The target is the ribonuclease VapC from an unclassified Acidobacteriota bacterium.

Target sequence: MTFLDTGFLFALVSKKDAHHARVVEVFRTFKNLRLADHLLTTNHVIAETITLTLKVGHAEAARVGEQLYAEKLARIHWASPDEERAAFAYFKRHQDQTYSFVDCLSFVVMEKLGLNEALAVDSDFTHRFTARPGPLRR

Starting nanobody binder, numbered sequentially along the chain: QVQLQESGGGLVQAGGSLRLSCAASGSISSLDLVGWYRQAPGKQREFVAISDDGGSDYAGSVKGRFTISRDNAKNTVYLQMNSLEPEDTAVYYCNVKDLIIFYWGQGTQVTVSA

In silico complex, binder last:
Amino acid sequence: MTFLDTGFLFALVSKKDAHHARVVEVFRTFKNLRLADHLLTTNHVIAETITLTLKVGHAEAARVGEQLYAEKLARIHWASPDEERAAFAYFKRHQDQTYSFVDCLSFVVMEKLGLNEALAVDSDFTHRFTARPGPLRR
Amino acid sequence: QVQLQESGGGLVQAGGSLRLSCAASGSISSLDLVGWYRQAPGKQREFVAISDDGGSDYAGSVKGRFTISRDNAKNTVYLQMNSLEPEDTAVYYCNVKDLIIFYWGQGTQVTVSA
Repeated sequence: MTFLDTGFLFALVSKKDAHHARVVEVFRTFKNLRLADHLLTTNHVIAETITLTLKVGHAEAARVGEQLYAEKLARIHWASPDEERAAFAYFKRHQDQTYSFVDCLSFVVMEKLGLNEALAVDSDFTHRFTARPGPLRR
Repeated sequence: QVQLQESGGGLVQAGGSLRLSCAASGSISSLDLVGWYRQAPGKQREFVAISDDGGSDYAGSVKGRFTISRDNAKNTVYLQMNSLEPEDTAVYYCNVKDLIIFYWGQGTQVTVSA
């Protein structure tokens, strides 16, 4: 089971995103499998992805939301109030990092469920997890 | 929900031509990224051709012989295959990206005889 992050999802949608080609290539490795049996995301990632996709267009954001809520790509973990409070505590403790609240919730959920790998493009996931494709090398 | 149906495969002699079609049906907003892949018996599925708004790209083994195209009005992707060689024998799959979802067809058999 692999966690699906906002940055990966947005890069799939936005052809202008620096990671677009890289996330498309990772996604092709899954062939014609039932991806919802292998991928997990949260309702917070969904909300963030829909909101961010407004930069591409409202129709695209609505379509992406429909695809995510249908659970064709990933199963949805609906965050509990306790998980959200734990994410906020994590956010406050890590003031030396640039983690978003949504990233902190993702880390809390991943730890709780024993997930070690994420489909993600930024470095925030690489401290504790394996990220595919991960950040760009400089 | 999107369904893909490939057609146009068959048996052809070396040096011949085939045109594969892939019709997309169902709820689809656009053809963002379209592609063709192939799989010979006992081998992994391999890249053949890909196309988006920025252009097309091809595997080295098919450059100059194969052309990917699309008709957005019909939601259809094509692969024109010229100068076919026995090494082109495979099941050919079309692939269409609609935002965050990749759809795959069931495949169509292409057999090139010497």

All structures and binding effects described here are computed predictions, not laboratory measurements.

## Trial 1: Asp98Arg

Binder Asp98, in CDR3, forms a salt bridge with target Arg63 and a backbone hydrogen bond to target Gln67. Asp98Arg reverses its charge.

The change is predicted to destabilize the complex severely, and the starting design remains the incumbent, the best design so far. No reliable binding arrangement emerges for the variant. The likely cause is that an attraction to Arg63 becomes a repulsion between positive side chains.

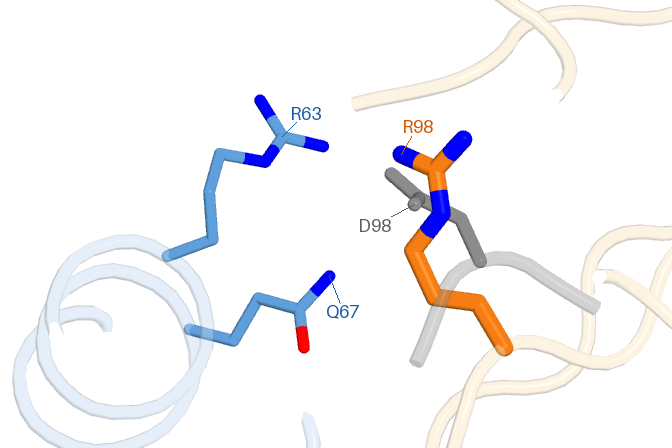
Asp98Arg is overlaid on the earlier design's pose, with the old side chain in gray, the new one in orange, and target Arg63 and Gln67 in blue. Dashes in these pictures mark polar contacts in a single prediction; the text goes by what most predictions agree on, which may be fewer bonds.

## Trial 2: Ser29Glu, Ile50Tyr and Leu99Glu

Each of the binder's CDR loops receives a change. Ser29Glu replaces a CDR1 residue that grazes target Arg63, Ile50Tyr a CDR2 residue resting against target Arg28, and Leu99Glu a CDR3 residue lying across target Glu60, Arg63 and Val64.

Computed binding stays about level, so the incumbent stands. Glu29 now leans on Arg63, Tyr50 keeps the Arg28 contact, and Glu99 retains Arg63 and Val64 but leaves Glu60. Binder Ile101 also reaches target Lys72. Neither new glutamate forms a salt bridge with Arg63, which may explain the lack of benefit, although opposing effects could also cancel.

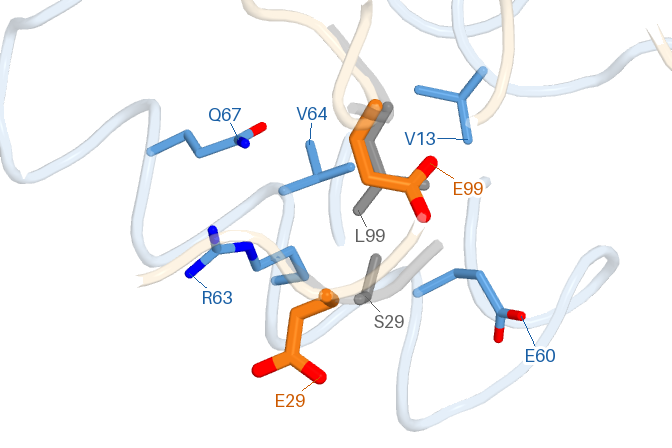
Leu99Glu and Ser29Glu are shown with target Val13, Glu60, Arg63, Val64 and Gln67.

## Trial 3: Asp98Glu

Asp98Glu keeps the charge of the CDR3 residue that pairs with target Arg63 and bonds to target Gln67, while lengthening its side chain by a methylene group.

Computed binding goes up, and the variant becomes the incumbent. Glu98 preserves the salt bridge and backbone hydrogen bond, adds packing against Arg63, and makes a further hydrogen bond to Gln67. The extra reach probably lets it engage these partners more fully, outweighing the loss of packing between binder Asp32 and target Lys15.

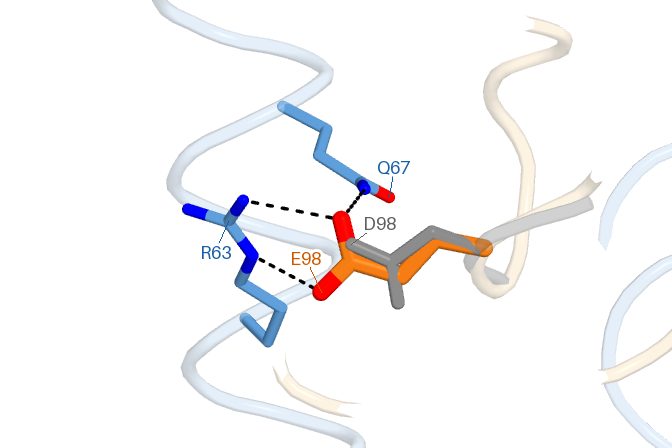
Asp98Glu is shown beside target Arg63 and Gln67.

## Trial 4: Glu98Val

Glu98Val puts a short, branched hydrocarbon in place of the binder glutamate that now engages target Arg63 and Gln67.

Computed binding goes down sharply, and the incumbent keeps Glu98. The variant cannot be placed on the target with confidence. Valine offers neither a charge nor a side-chain hydrogen bond, and together with the arginine result this suggests that the interface, at this stage, depends on an acid at position 98.

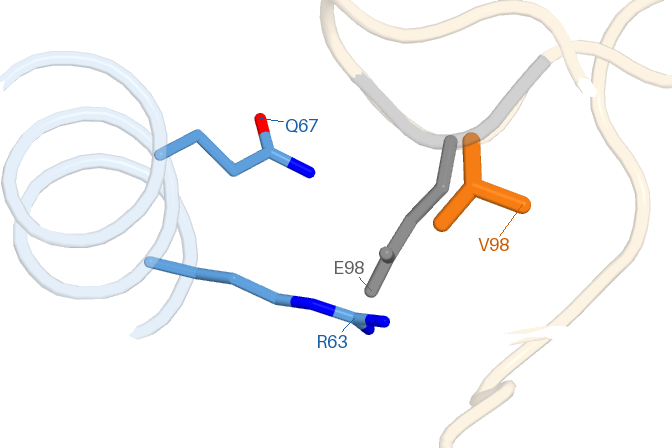
Glu98Val appears with target Arg63 and Gln67.

## Trial 5: Asp52Thr, Leu99Gln and Ile101Thr

Asp52Thr alters a CDR2 residue with no persistent target contact. In CDR3, Leu99Gln replaces the leucine touching target Glu60, Arg63 and Val64, while Ile101Thr replaces the isoleucine touching target Gln67 and Leu73.

Together the changes are predicted to stabilize the complex, and all three pass into the new incumbent. The binder shifts on the target. Thr52 settles against Val24, Glu25 and Arg28 on a target helix, hydrogen bonding to Glu25 and Arg28. Gln99 touches target Val13 and Glu60, and Thr101 keeps only Gln67.

In CDR1, Ser30 and Asp32 gain hydrogen bonds to target Lys15 and His20, respectively, and binder Leu33 meets target Phe27. The binder gives up the hydrogen bonds from Ser27 to target Arg63 and from Lys97 to the backbone of target Leu12, as well as the salt bridge from Asp53 to Lys15.

Threonine plausibly suits the helix because it combines a methyl group for packing with a hydroxyl that can donate and accept hydrogen bonds. This trial cannot, however, assign the gain to any single change.

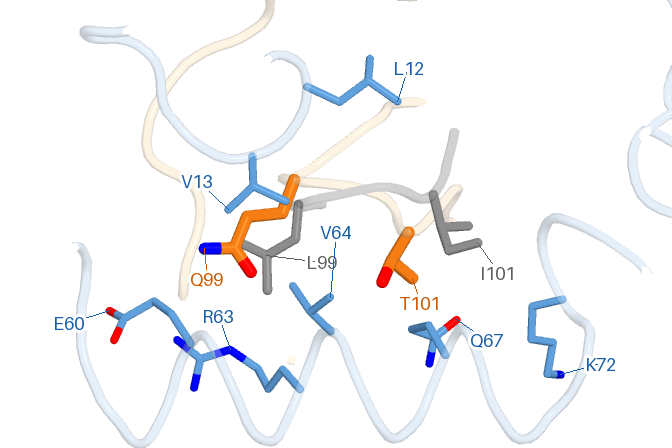
Leu99Gln and Ile101Thr are shown among target Leu12, Val13, Glu60, Arg63, Val64, Gln67 and Lys72.

## Trial 6: Lys97Leu

Binder Lys97, in CDR3, still rests against target Leu12 but no longer hydrogen bonds to it. Lys97Leu substitutes an uncharged, hydrophobic side chain.

The change is predicted to stabilize the complex and is carried forward. Leu97 only brushes target Leu12 and Phe27, so its direct contacts hardly explain the gain. Elsewhere, target Lys15 acquires packing from binder Ser29 and a salt bridge from binder Asp32. Removing a positive charge near a hydrophobic patch may lower the cost of excluding water and help CDR1 settle around Lys15.

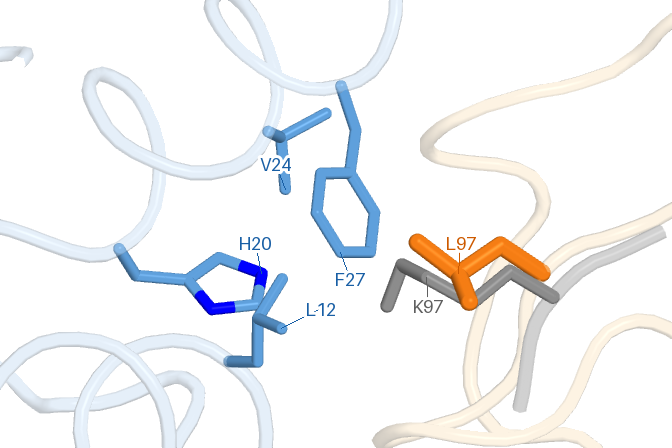
Lys97Leu is shown with target Leu12, His20, Val24 and Phe27.

## Trial 7: Ser30Arg

Ser30Arg exchanges a small CDR1 residue, hydrogen bonded to target Lys15, for a long, positively charged one.

The predicted stability of the complex is essentially unchanged, and the incumbent keeps serine. Arg30 makes only glancing contact with Lys15, and neighboring binder Ser29 loses both its hydrogen bond and its packing there. That these losses cost so little suggests that the serine contacts are not major supports.

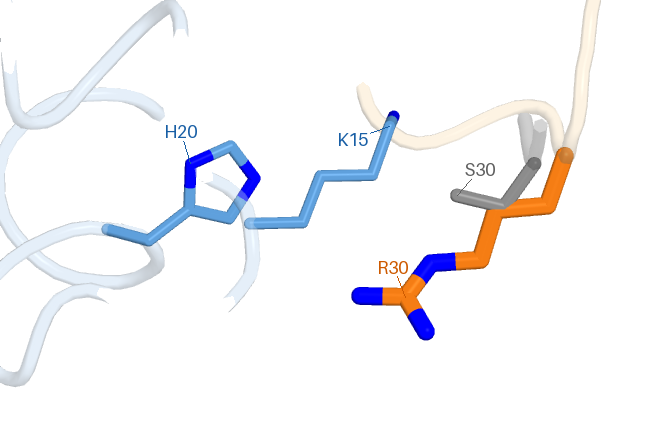
Ser30Arg appears beside target Lys15 and His20.

## Trial 8: Leu97Val

Binder Leu97 lies in light contact with target Leu12 and Phe27. Leu97Val keeps this CDR3 position hydrophobic but shortens the side chain and moves its branch next to the backbone.

Computed binding goes down steeply, so leucine stays. Val97 merely grazes target Asn32. Binder Ile100 leaves target Gln67 and Leu68 and picks up Val13, while binder Ser29 loses its packing against target Lys15. New contacts from binder Leu33 to target Arg28 and from binder Ile50 to target Lys31 do not compensate. Position 97 may help shape CDR3, with lysine and leucine, both unbranched at the beta carbon, seating Ile100 in a way that valine does not.

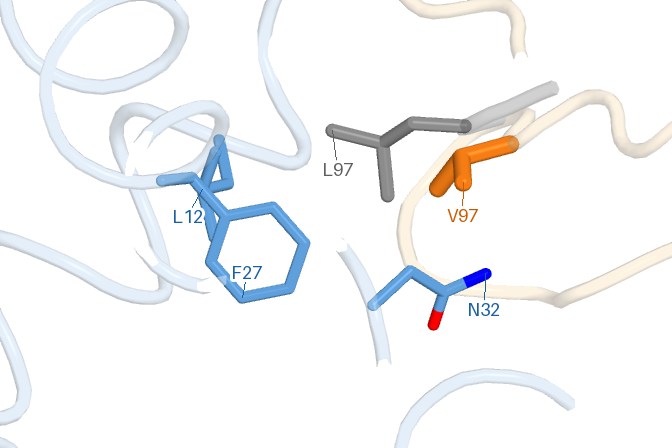
Leu97Val is shown with target Leu12, Phe27 and Asn32.

## Trial 9: Ser29Asp, Leu97Glu and Thr101Asp

Three acids enter the binder. Ser29Asp replaces a CDR1 serine that touches and hydrogen bonds to target Lys15. In CDR3, Leu97Glu alters the residue skimming target Leu12 and Phe27, and Thr101Asp the one against target Gln67.

The combination is predicted to destabilize the complex greatly and is discarded. With no dependable structure for the complex, new contacts cannot be read. A carboxylate beside the hydrophobic Leu12 and Phe27 is a plausible liability, but either of the other changes could share the responsibility.

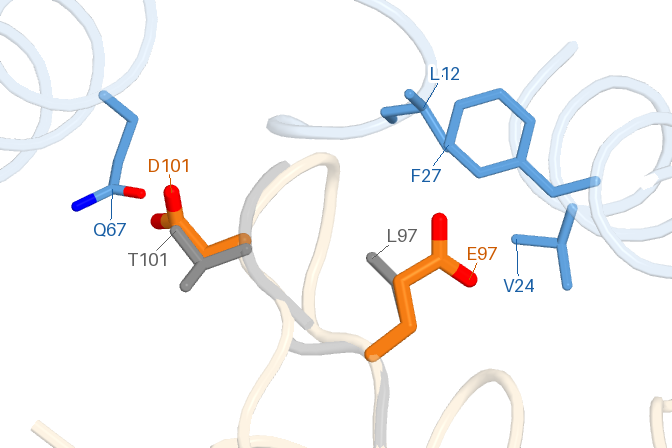
Leu97Glu and Thr101Asp are overlaid on the earlier design's pose, with target Leu12, Val24, Phe27 and Gln67.

## Trial 10: Asp32Leu, Asp57Tyr and Gln99Trp

Asp32Leu replaces the CDR1 acid that pairs with target Lys15 and hydrogen bonds to target His20. Asp57Tyr replaces a CDR2 acid paired with target Arg28, and Gln99Trp enlarges the CDR3 residue touching target Val13.

Computed binding goes down by a wide margin, leaving the incumbent in place. The binder moves, with Leu32 against target Leu12 and His20, Tyr57 against target Glu25 and Arg28, and Trp99 across target Val13, Glu60, Arg63 and Gln67. Hydrogen bonds form from Tyr57 to Glu25, from binder Ser29 to Arg63, and from binder Glu98 and Ile100 to Gln67. However, the salt bridges of both aspartates vanish, and binder Ser29 and Ser30 release Lys15. The added contacts apparently cannot replace the charge pairing, though the bulk of tryptophan may also contribute.

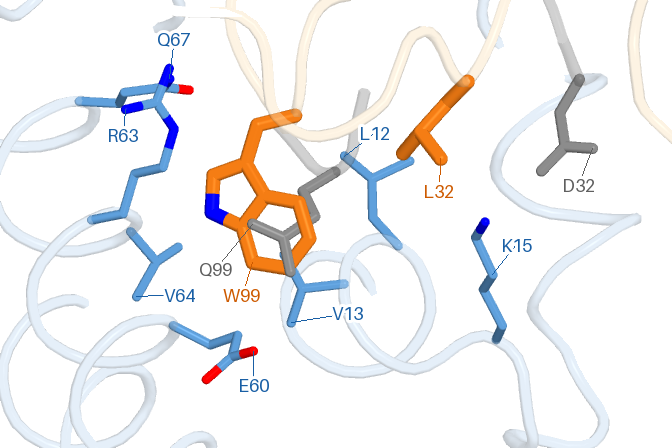
Gln99Trp and Asp32Leu are shown with target Leu12, Val13, Lys15, Glu60, Arg63, Val64 and Gln67.

## Trial 11: Ser30Asn, Gly54Phe and Thr101Asp

Ser30Asn alters a CDR1 hydrogen-bond partner of target Lys15. Gly54Phe adds an aromatic ring where CDR2 makes a backbone hydrogen bond to target Glu25, and Thr101Asp charges the CDR3 residue beside target Gln67.

These changes are predicted to destabilize the complex strongly, and none is kept. Asn30 scarcely reaches Lys15, Phe54 lies against target Ala21 and Glu25 without the backbone bond, and Asp101 still touches Gln67. Binder Thr52 loses its hydrogen bond to target Arg28, and binder Leu33 trades target Val24 for Arg28. Binder Ile50 and Gln99 gain contacts with target Lys31 and Arg63, respectively.

The ring may disturb the fit of CDR2 against the helix. Yet Thr101Asp also occurs in the unfavorable trial 9, so the cause remains unresolved.

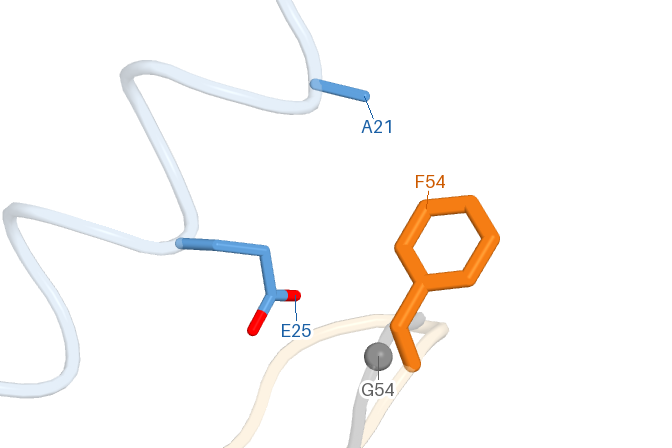
Gly54Phe appears beside target Ala21 and Glu25.

## Trial 12: Gln99Leu

Gln99Leu restores the starting residue at the CDR3 position that now touches target Val13.

Computed binding hardly moves, and the incumbent retains glutamine. Leu99 returns to target Arg63 and Val64. Binder Tyr37, Ile50 and Ile100 gain contacts with target Asn32, Lys31 and Leu73, respectively, while binder Ser29 loses its hydrogen bond to target Lys15. Position 99 seems to accept either polar or nonpolar character, which hints that the gain in trial 5 owes more to the other changes, although the background now differs.

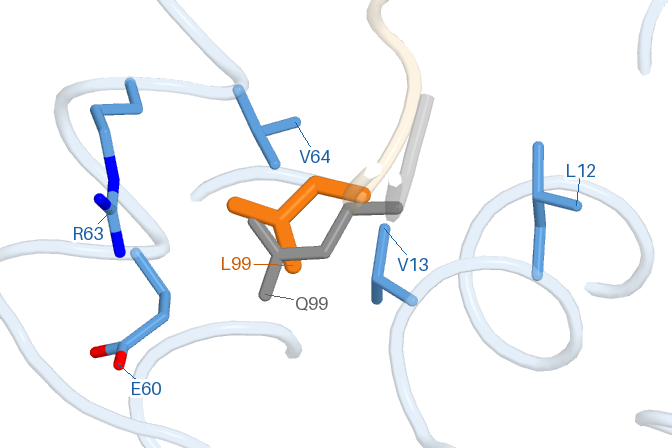
Gln99Leu is shown with target Leu12, Val13, Glu60, Arg63 and Val64.

## Trial 13: Asp53Glu

Binder Asp53, in CDR2, makes only marginal contact with target Glu25. Asp53Glu lengthens it without altering its charge.

The change is predicted neither to stabilize nor to destabilize the complex appreciably, and it is not adopted. Glu53 remains at the fringe of Glu25, and binder Ile50 gains a contact with target Lys31. The same substitution helps at position 98, but here the extra reach appears to find no complementary partner.

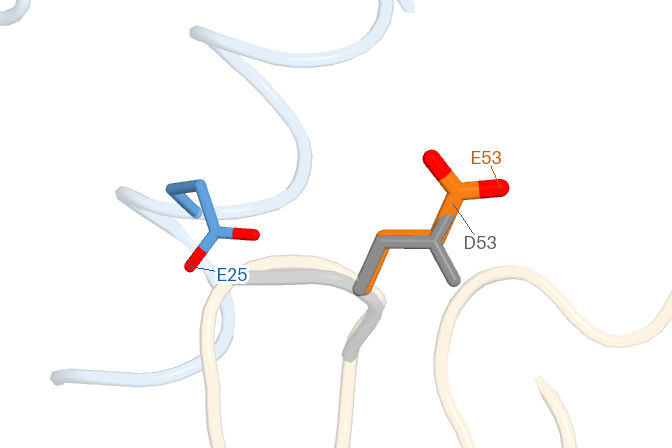
Asp53Glu is shown next to target Glu25.

## Trial 14: Leu33Tyr, Gly54Ser and Ile100Thr

Leu33Tyr enlarges the CDR1 residue lying against target Val24 and Phe27. Gly54Ser adds a side chain at CDR2's backbone hydrogen bond to target Glu25. Ile100Thr puts a smaller, polar residue at the CDR3 position nestled among target Leu12, Val64, Gln67 and Leu68.

Computed binding goes down drastically, and the incumbent holds. The prediction yields no trustworthy placement of the binder. Threonine probably fills the largely hydrophobic site of Ile100 poorly, but crowding at binder position 33 or 54 is also possible.

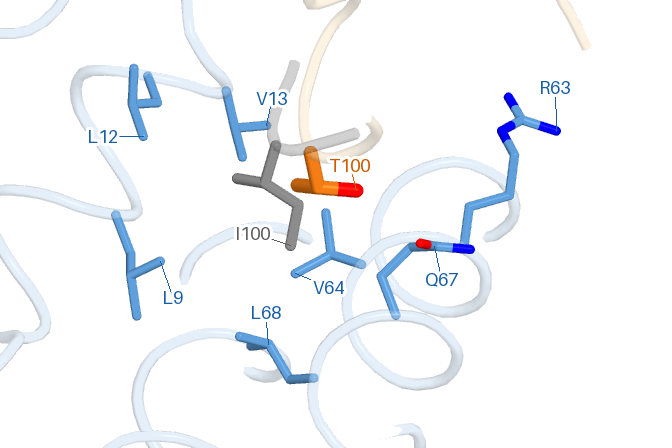
Ile100Thr is overlaid on the earlier design's pose, among target Leu9, Leu12, Val13, Arg63, Val64, Gln67 and Leu68.

## Trial 15: Asp53Asn

Asp53Asn neutralizes the CDR2 aspartate at the edge of target Glu25 while preserving its size.

Computed binding is much the same, so the incumbent is retained. Asn53 makes similarly faint contact with Glu25. Since neither lengthening nor neutralizing the side chain matters, this position probably contributes little in the present pose.

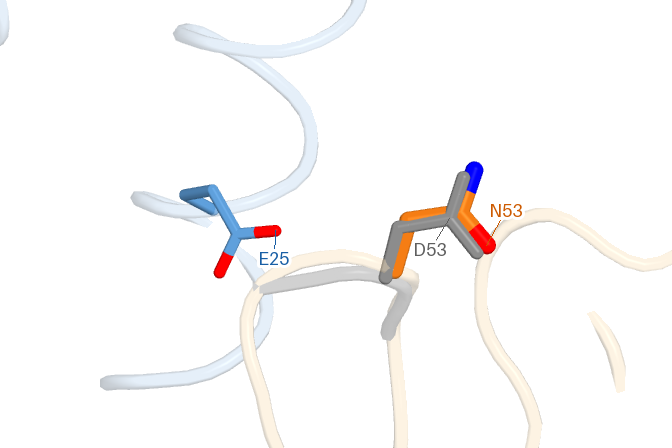
Asp53Asn appears with target Glu25.

## The resulting design

The best design carries Asp52Thr, Lys97Leu, Asp98Glu, Leu99Gln and Ile101Thr. Its computed binding is far better than that of the start, and its interface is predicted with confidence.

Final sequence: QVQLQESGGGLVQAGGSLRLSCAASGSISSLDLVGWYRQAPGKQREFVAISTDGGSDYAGSVKGRFTISRDNAKNTVYLQMNSLEPEDTAVYYCNVLEQITFYWGQGTQVTVSA

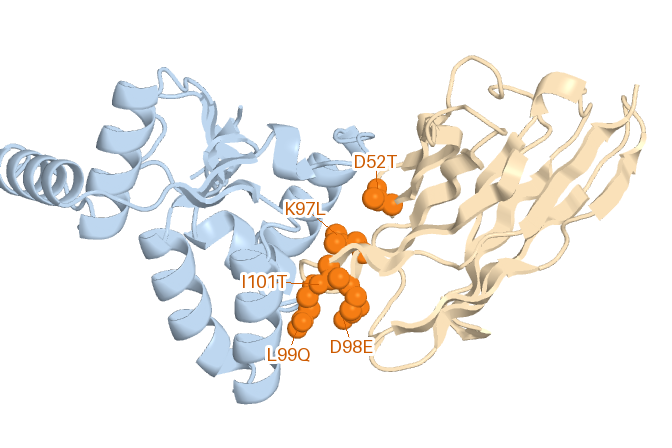
The whole final complex is shown with the target in pale blue, the binder in pale orange, and the side chains that differ from the start as orange spheres.

## What this target wants from a binder

The predictions favor hydrophobic contacts bordered by matched polar groups. Binder Ile100 sits among target Leu12, Val64, Gln67 and Leu68, binder Leu33 covers target Val24 and Phe27, and binder Phe102 meets target Phe27 and Leu35. Framework Tyr37 and Phe47 extend the interface to target Leu33 and Lys31.

Around these contacts, the favored design places acids at binder positions 32 and 57, opposite target Lys15 and Arg28. Its CDR2 fits the helix bearing target Glu25 and Arg28 through hydrophobic Ile50, the small hydroxyl side chain of Thr52 and the backbone of Gly54. Support for all these choices comes from contacts and combined changes, so their individual weights are uncertain.

Single changes favor leucine at binder position 97 and glutamate at 98, although the evidence for Glu98 precedes the shift in pose and it has no steady contact in the final complex. Binder positions 30, 53 and 99 tolerate the substitutions tried there alone.

The predictions argue against valine at 97 and against arginine or valine at 98. More tentatively, they disfavor removing the acids at 32 and 57, adding acids at 97 and 101, enlarging residues 33 and 54, and making position 100 smaller and polar.